# Reading an antibody interface on a DUF6508 protein

The target was a protein from Bacillota that contains DUF6508, a domain of unknown function, and the sequence used may cover only one domain of it. Its binding site spanned helices and adjoining loops, mixing aromatic side chains with acidic and basic ones.

Target sequence: MPYVNYGREAITFEKAVYKFVDEHPEYDMKNYGEILEKVGIEWGINSMESAIVDDLDARTVLALLIGAIRADRFCEGALLGFMKSGAIQRWLVRLKELDL

Starting antibody Fv: VH: EVQLVESGAEVKKPGASVKVSCKASGYTFTEDVMHWVRQAPGQRLEWMGWIHPKLRITKYSQKFQDRVTITRDTSASTAYMELSSLRSEDTAIYYCARQNTFGYIGGRLRDLDFLEYWGQGTLVTVSS VL: QSALTQPASVSGSPGQSITISCTGTSSDIGAYDAVSWFQQHPGKAPKLMLYDVSKRPSGVSSRFSGSKSGNTASLTISGLQAEDEADYYCSSRAKDPSFVFGGGTKLTVL

Here is the predicted structure of the unmutated complex.
């Protein structure tokens, strides 16, 4: 993430994800925490950053995105941290592989 | 329905500590934030801090950060607030309040920032 | 810790409308649409009357309405009734993910 203004990119990204989720209620993103738990991913910065996404389905990868956005609500800078670490990019690449 | 039941009234001497409990039911305890708010007699509501039970993250008001500790026991669905080095001005009713953090508004999934459910309040009296 | 500024008291007669102001900063009221208003009668826990600036929980009368402009939020009570006599508090989310309350306003119905 080469941009100095990550804060505006994070806001734009958050809005885009919520818009997609609103258009696709079948993914059931209110329950993102349970979705992650079923595959053994704890909702927390270290666990999510280290998650291996190669075999995860679209619903679970979306839950990672929602989880990252939700974590920022309680830990200032968490979403920016996921962007800077490359986690968000890895998750988006996986979603593209799943034709999303 | 959501219920928050606090521990009983306490009488303490200056310099002691008090630990108030707040047992939650009717929702998934780990998914929502618990706030602690106090109100001295005839005074305003005063925010003390919150805990996110799953993330194990706390935030304290600057006024209380040196004396307050907020914890939880997820197996008991219970939050705790401990205030140390008590003074007479700490005499107050201490409330727990659940923040709805995530849900639907107008059919759209959104972050929520309101305290709809409150405990009954715990009177802590500090007197010599 | 910052606090939101409210008038200490307001008064009105039955049937009138009154407005209670709540002034914060660009780090709380100005940053978020996350203002709540609470009604508190003596000896009772606070009751949520409005959230997200202007939304009413189920069971709250439409006589209660809210708005904000810049760093100032407002609670308006129309058709004032004797039972509206209570203390009213505003609150807001703040940027350092803290939470702030106003100092409270005593509403007297004359």
């Amino acid at each position: 993430m080469p941009y100095v203004n990550y804060g505006r990119e994070a806001i734009t990204f958050e809005k885009a994800v919520y818009k997609f989720v609103d258009e696709h209620p079948e993914y059931d993103m209110k329950n993102y925490g349970e979705i992650l738990e079923k595959v053994g991913i704890e909702w927390g910065i270290n666990s999510m950053e280290s998650a291996i996404v190669d075999d995860l389905d679209a619903r679970t990868v979306l839950a990672l995105l929602i989880g990252a956005i939700r974590a920022d609500r309680f830990c200032e800078g968490a979403l920016l941290g996921f962007m800077k670490s490359g986690a968000i990019q890895r998750w988006l690449v996986r979603l593209k592989e799943l034709d999303l | 329905e959501v219920q928050l039941v606090e521990s009983g009234a306490e009488v303490k001497k200056p310099g002691a500590s008090v630990k108030v409990s707040c047992k939650a039911s009717g929702y998934t305890f780990t998914e929502d934030v618990m706030h602690w708010v106090r109100q001295a007699p005839g005074q305003r509501l005063e925010w003390m801090g919150w805990i996110h039970p799953k993330l194990r993250i706390t935030k304290y008001s600057q006024k209380f950060q040196d004396r307050v500790t907020i914890t939880r026991d997820t197996s008991a669905s219970t939050a705790y607030m401990e205030l140390s080095s008590l003074r007479s001005e700490d005499t107050a009713i201490y409330y727990c309040a659940r923040q709805n953090t995530f849900g639907y508004i107008g059919g759209r999934l959104r972050d929520l920032d309101f305290l709809e459910y409150w405990g009954q309040g715990t009177l802590v009296t500090v007197s010599s | 810790q910052s606090a939101l500024t409210q008038p200490a008291s307001v008064s009105g007669s039955p049937g009138q409308s009154i407005t209670i102001s709540c002034t914060g900063t660009s780090s709380d009221i100005g940053a978020y649409d996350a203002v709540s208003w609470f009604q508190q009668h003596p000896g009772k826990a606070p009751k949520l009357m409005l959230y997200d600036v202007s939304k009413r929980p189920s069971g709250v009368s439409s006589r209660f309405s809210g708005s904000k402009s810049g760093n100032t939020a407002s609670l308006t009570i129309s058709g004032l009734q004797a039972e509206d006599e209570a203390d009213y508090y505003c609150s807001s989310r703040a940027k350092d993910p803290s939470f702030v309350f106003g100092g409270g306003t005593k509403l007297t119905v004359l």

Heavy-chain residues carry the prefix H:, light-chain residues L:, and target residues none. Numbering runs sequentially along each chain rather than following an antibody scheme. All structures and outcomes were computed, and none was confirmed by experiment.

In the starting model, H:V33 and the CDR-H2 loop lay against F74, with CDR-H2 also covering W43. The long CDR-H3 loop reached from Y18, D22 and K30 across to R70 and R73. Each mutant was built from, and compared with, the incumbent, meaning the best design up to that point.

## CDR-H3 and CDR-L3 around R73

H:D111E left the predicted hold on the target tighter than in the starting design. The CDR-H3 aspartate had formed salt bridges with R70 and R73, packed on R73 and hydrogen-bonded to Y18, while sitting near the like charge of E14. Glutamate kept all of this and also packed against Y18. Its extra methylene probably let the carboxylate meet the arginines more comfortably while adding some nonpolar contact. This mutant became the incumbent.

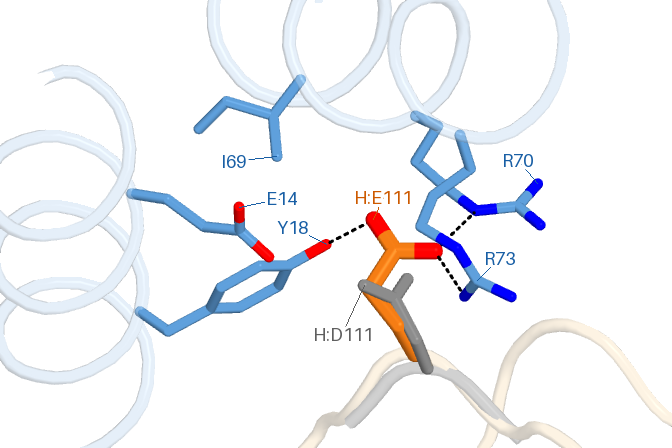
H:D111E beside E14, Y18, R70 and R73, with the old side chain in gray, the new one in orange and target residues in blue. Throughout, dashed lines are the polar contacts of just the one model drawn; a bond that most other predictions lack is treated as absent in the text.

H:E111Y made predicted binding much weaker. The model could no longer place the antibody with confidence, so there were no new contacts to read. Tyrosine removed the negative charge that had paired with R70 and R73 and put a bulky ring in its place, and either change could have been costly. H:E111 stayed.

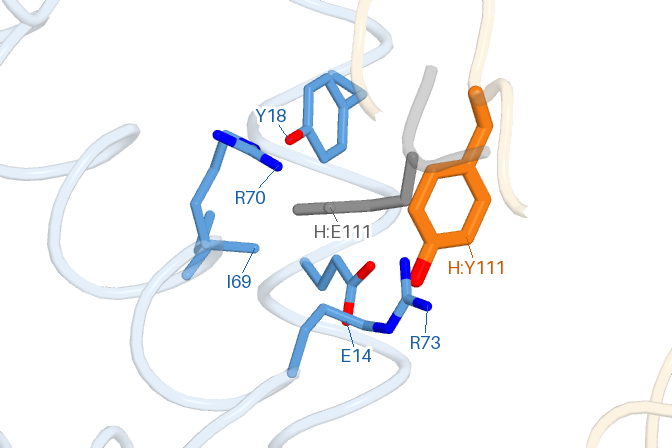
H:E111Y, laid onto the earlier design's pose, with E14, Y18, R70 and R73.

For binding to the target, L:P97R was computed to be roughly neutral. The CDR-L3 proline had only grazed R73. Arginine formed a salt bridge with D72, hydrogen-bonded to its backbone and packed against F74 and E76. These attractive-looking contacts did not explain the flat result, a reminder that a richer set of interactions need not mean a better design. The incumbent kept its proline.

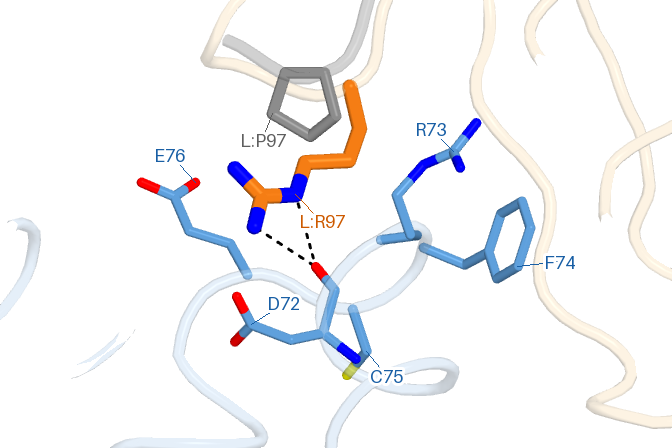
L:P97R next to D72, R73, F74 and E76.

## CDR-H3 from K30 to R70

For H:L109P, the predicted verdict was strongly unfavorable. This CDR-H3 leucine had packed against M29 and K30 and made a backbone hydrogen bond to D22, whereas the mutant had no reliable bound arrangement. Proline lacks a backbone NH and restricts the angles a chain can adopt, so it may have distorted this stretch of the loop. The mutation was dropped.

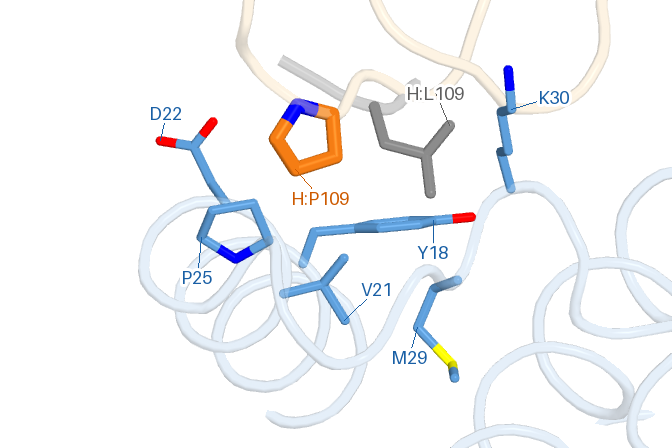
H:L109P with D22, M29 and K30.

Computationally, the binder carrying H:N100E bound more favorably than the incumbent. The asparagine, also in CDR-H3, had made no consistent contact with the target. Glutamate formed a salt bridge with K30, and the backbone of nearby H:F102 gained a hydrogen bond to the same residue. Placing an acid within reach of the lysine plausibly drew this part of the loop into a better fit. The new incumbent carried both H:D111E and H:N100E.

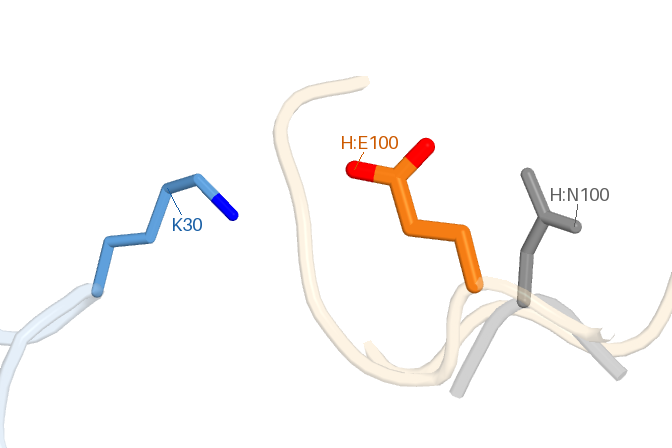
H:N100E and the target's K30.

With H:F102P, predicted binding deteriorated sharply. The phenylalanine in CDR-H3 had nestled among Y18, K30, Y32, I66 and R70. Proline kept the backbone hydrogen bond to K30 but packed only against Y32 and R70. Neighboring contacts shifted too: H:L109 gained contacts with Y18 and D22, while H:T101 lost its packing on F74 and H:E111 its packing on R70. A small, rigid ring apparently could not fill the space the aromatic ring had occupied, and H:F102 was retained.

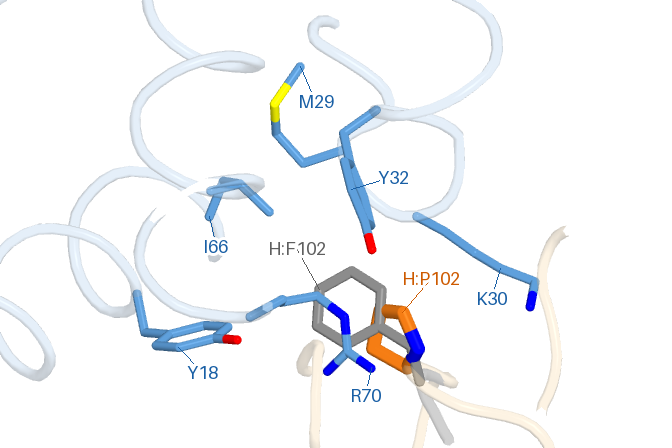
H:F102P among Y18, K30, Y32, I66 and R70.

The reversion H:E111D left the modelled hold looser than the incumbent's. Aspartate still formed salt bridges with R70 and R73, but it no longer packed on R70 and lay close to E14, which glutamate in this incumbent did not. Packing of H:L109 on V21 and of L:R93 on R73 also disappeared. Glutamate had now outperformed aspartate in two backgrounds, suggesting that reach mattered here as well as charge, and it was kept.

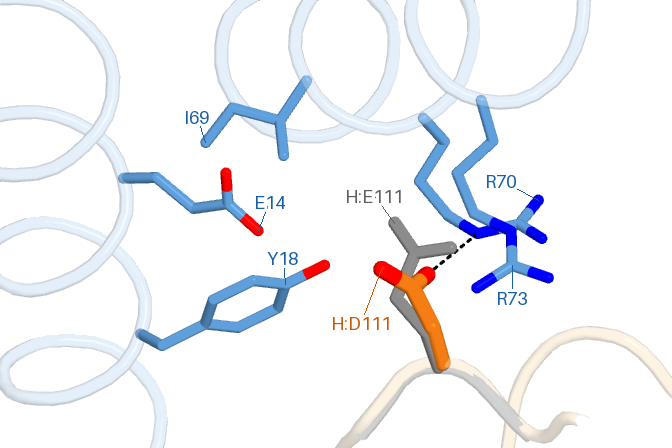
H:E111D with E14, Y18, R70 and R73.

H:G103P made predicted binding far weaker, leaving the antibody without a dependable position on the target. The glycine had only brushed K30, so lost contacts could hardly account for the damage. Glycine can adopt backbone angles that proline cannot, and CDR-H3 may have needed that freedom to position neighboring H:F102. The incumbent was unchanged.

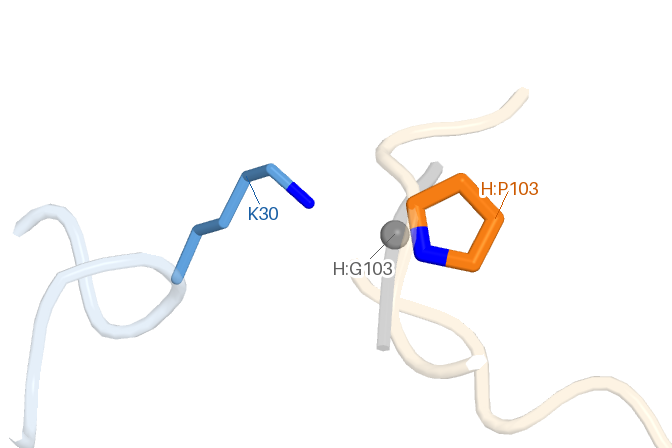
H:G103P near K30.

For binding, H:F102L was predicted to be detrimental. Leucine still packed against Y18, Y32 and R70, but it lost the phenylalanine's contact with I66 and both its packing and its backbone hydrogen bond with K30. A backbone hydrogen bond gained between H:L109 and D22 did not make up the difference. The penalty was milder than with proline, consistent with a pocket that rewarded nonpolar bulk and was best filled by the large, flat ring. Phenylalanine stayed.

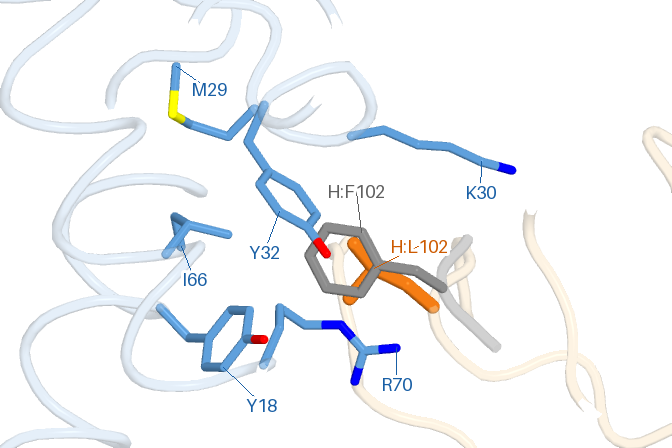
H:F102L among Y18, K30, Y32, I66 and R70.

Turning to H:L109R, the computed verdict was heavily unfavorable. Leucine in this incumbent rested on V21, M29 and K30, but the arginine mutant gave no trustworthy complex. A long, positively charged side chain probably suited neither the nonpolar patch nor the lysine beside it, especially with H:R108 and H:R110 on either side. It was not carried forward.

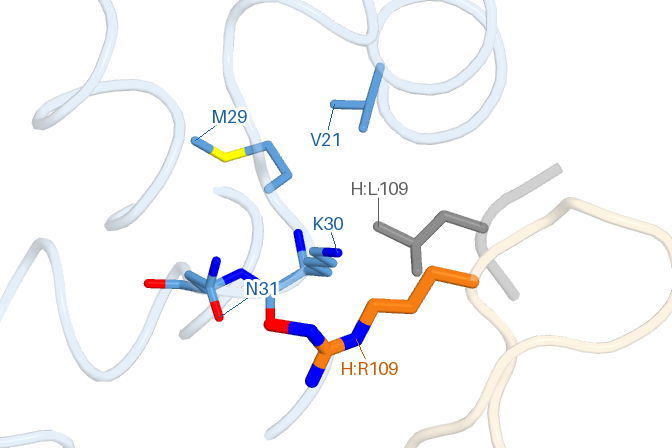
H:L109R with V21, M29 and K30.

## CDR-L3 and CDR-H2 around F74 and W43

Computationally, L:P97R, now made in the background containing H:N100E, bound more favorably than the incumbent. Proline had no lasting contact here, and arginine again paired with D72, hydrogen-bonded to its backbone and packed on F74 and E76. H:T101 gained packing and a backbone hydrogen bond with R73. Meanwhile, the H:E100 salt bridge and the H:F102 backbone hydrogen bond to K30 were lost, as was the packing of H:E111 on R73.

The arginine's own contacts matched those of the earlier, neutral attempt, so they could not explain the different outcome. The benefit may have depended on how CDR-H3 settled in the new background, which shows why a mutation can be worth retesting after other changes. L:R97 joined H:E100 and H:E111 in the incumbent.

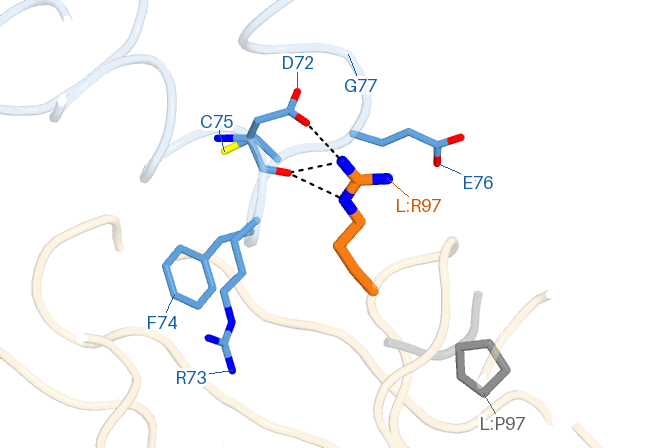
L:P97R, with the old binder laid onto the new pose, beside D72, R73, F74 and E76.

With H:K54R, predicted binding held about steady. The CDR-H2 lysine had packed on W43. Arginine preserved that contact, touched G33 and added a salt bridge with E37. Elsewhere, L:R97 gained a hydrogen bond to the backbone of R73 and H:E111 lost its packing on R70. The changes may have canceled, or the new salt bridge may have been worth little, as is common where water competes for charges. The incumbent kept lysine.

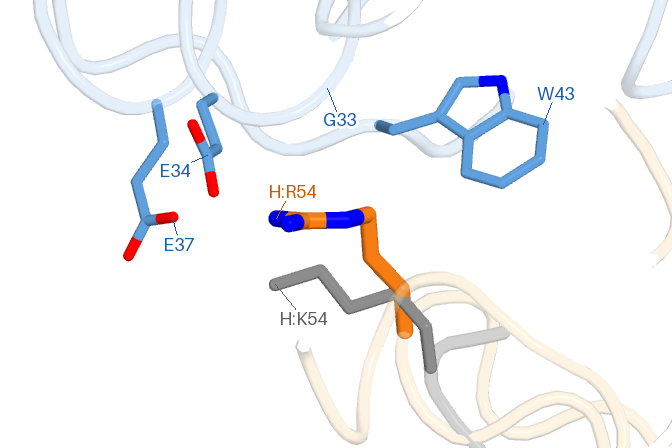
H:K54R with G33, E37 and W43.

## CDR-H3 and CDR-L3 beside R73 and K30

H:T101N loosened the predicted hold relative to the incumbent. This CDR-H3 threonine had hydrogen-bonded to R70, made a backbone hydrogen bond to R73 and packed against R73 and F74. Asparagine kept the hydrogen bonds and added a backbone one to R70, and H:E111 gained one to Y18, but the packing of this position on R73 was lost. Threonine's compact, branched shape may have mattered more than additional polar contacts, and it was retained.

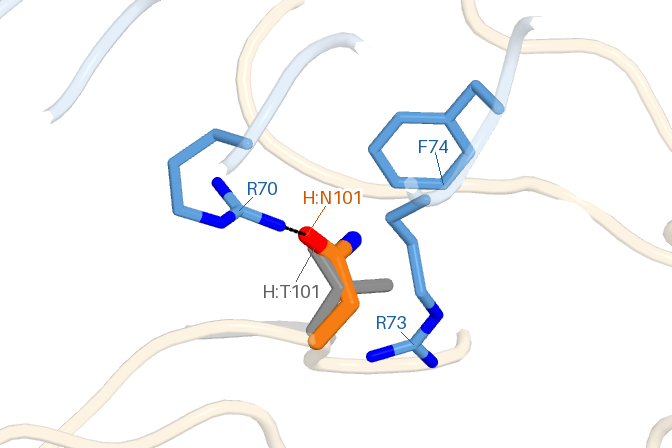
H:T101N with R70, R73 and F74.

H:L109V made essentially no difference to predicted binding. The shorter valine still packed on K30 but no longer reached V21 or M29, so those contacts seemed dispensable. Together with the proline and arginine results, this suggested that the position needed an uncharged side chain and an ordinary backbone more than a particular length. Leucine remained in the incumbent.

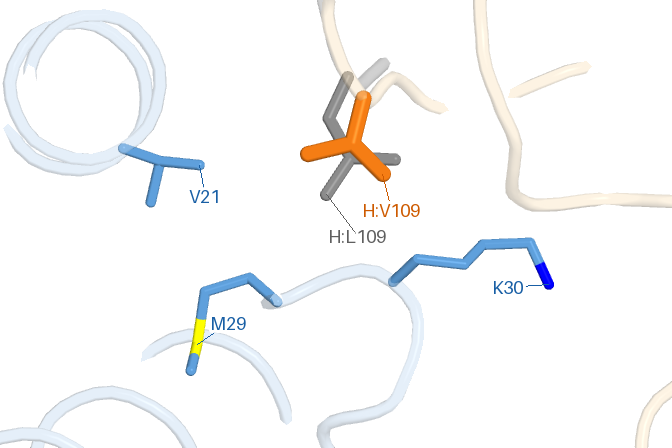
H:L109V with V21, M29 and K30.

For binding, L:R93K was computed to be detrimental. The CDR-L3 arginine had packed against R73 despite their shared charge. Lysine stayed near that charge but lost the packing. H:T101 and H:L112 also lost their contacts with R73, although H:E111 and L:R97 gained some there and H:E111 hydrogen-bonded to Y18. Flat guanidinium groups can stack on one another, and lysine may have kept the repulsion without that compensation. The mutation was discarded.

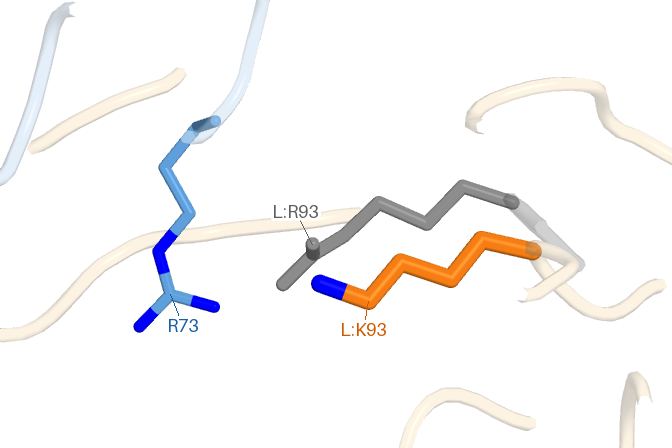
L:R93K next to R73.

For H:F102S, the predicted verdict was severely unfavorable, with no convincing placement of the antibody. Small, polar serine could not be expected to replace the ring's packing against Y18, K30, Y32, I66 and R70. As with proline and leucine, the likely problem was an underfilled pocket, and the incumbent stood.

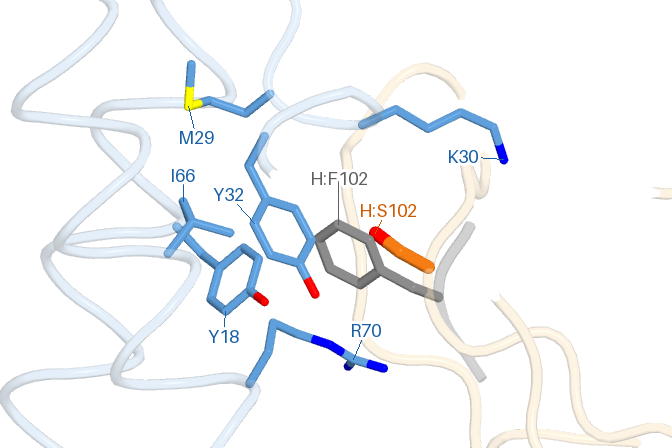
H:F102S with Y18, K30, Y32, I66 and R70.

## The assembled interface

The best design overall combined H:D111E, H:N100E and L:P97R. It was predicted to bind far better than the starting antibody, and its interface was modelled with confidence.

Final Fv: VH: EVQLVESGAEVKKPGASVKVSCKASGYTFTEDVMHWVRQAPGQRLEWMGWIHPKLRITKYSQKFQDRVTITRDTSASTAYMELSSLRSEDTAIYYCARQETFGYIGGRLRELDFLEYWGQGTLVTVSS VL: QSALTQPASVSGSPGQSITISCTGTSSDIGAYDAVSWFQQHPGKAPKLMLYDVSKRPSGVSSRFSGSKSGNTASLTISGLQAEDEADYYCSSRAKDRSFVFGGGTKLTVL

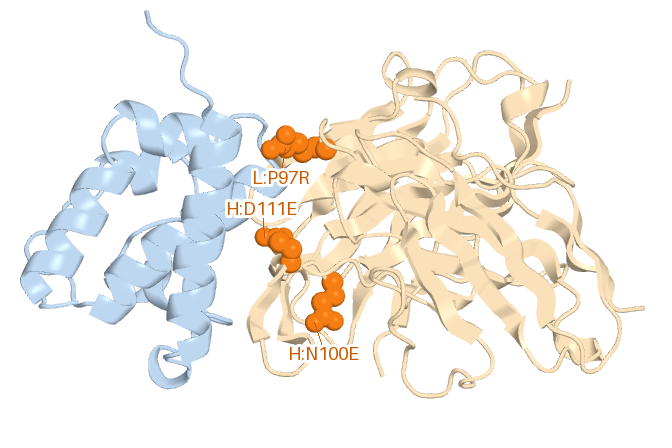
The whole final complex, with the target in pale blue, the binder in pale orange and side chains that differ from the start as orange spheres.

## What this target wants from a binder

The predictions favored a large aromatic side chain at H:102, filling the pocket lined by Y18, K30, Y32, I66 and R70, and an acid at H:111 facing R70 and R73, with glutamate preferred to aspartate. Around R73, they favored threonine over asparagine at H:101 and arginine over lysine at L:93. Glutamate at H:100 helped, although its salt bridge to K30 did not persist, and arginine at L:97, facing D72, helped only once that glutamate was present.

Leucine or valine served at H:109, and lysine or arginine at H:54. The other contacts with W43 and F74 from CDR-H1 and CDR-H2, and the salt bridges from H:R108 and H:R110 to D22 and from H:D113 to R73, appeared in both the starting and final models but went untested.

The predictions argued against proline at H:102, H:103 or H:109, smaller side chains at H:102, tyrosine at H:111 and arginine at H:109. Overall, they favored a well-filled pocket, charges with enough reach and a CDR-H3 backbone free to take its shape, while extra polar contacts alone were no guarantee of a gain.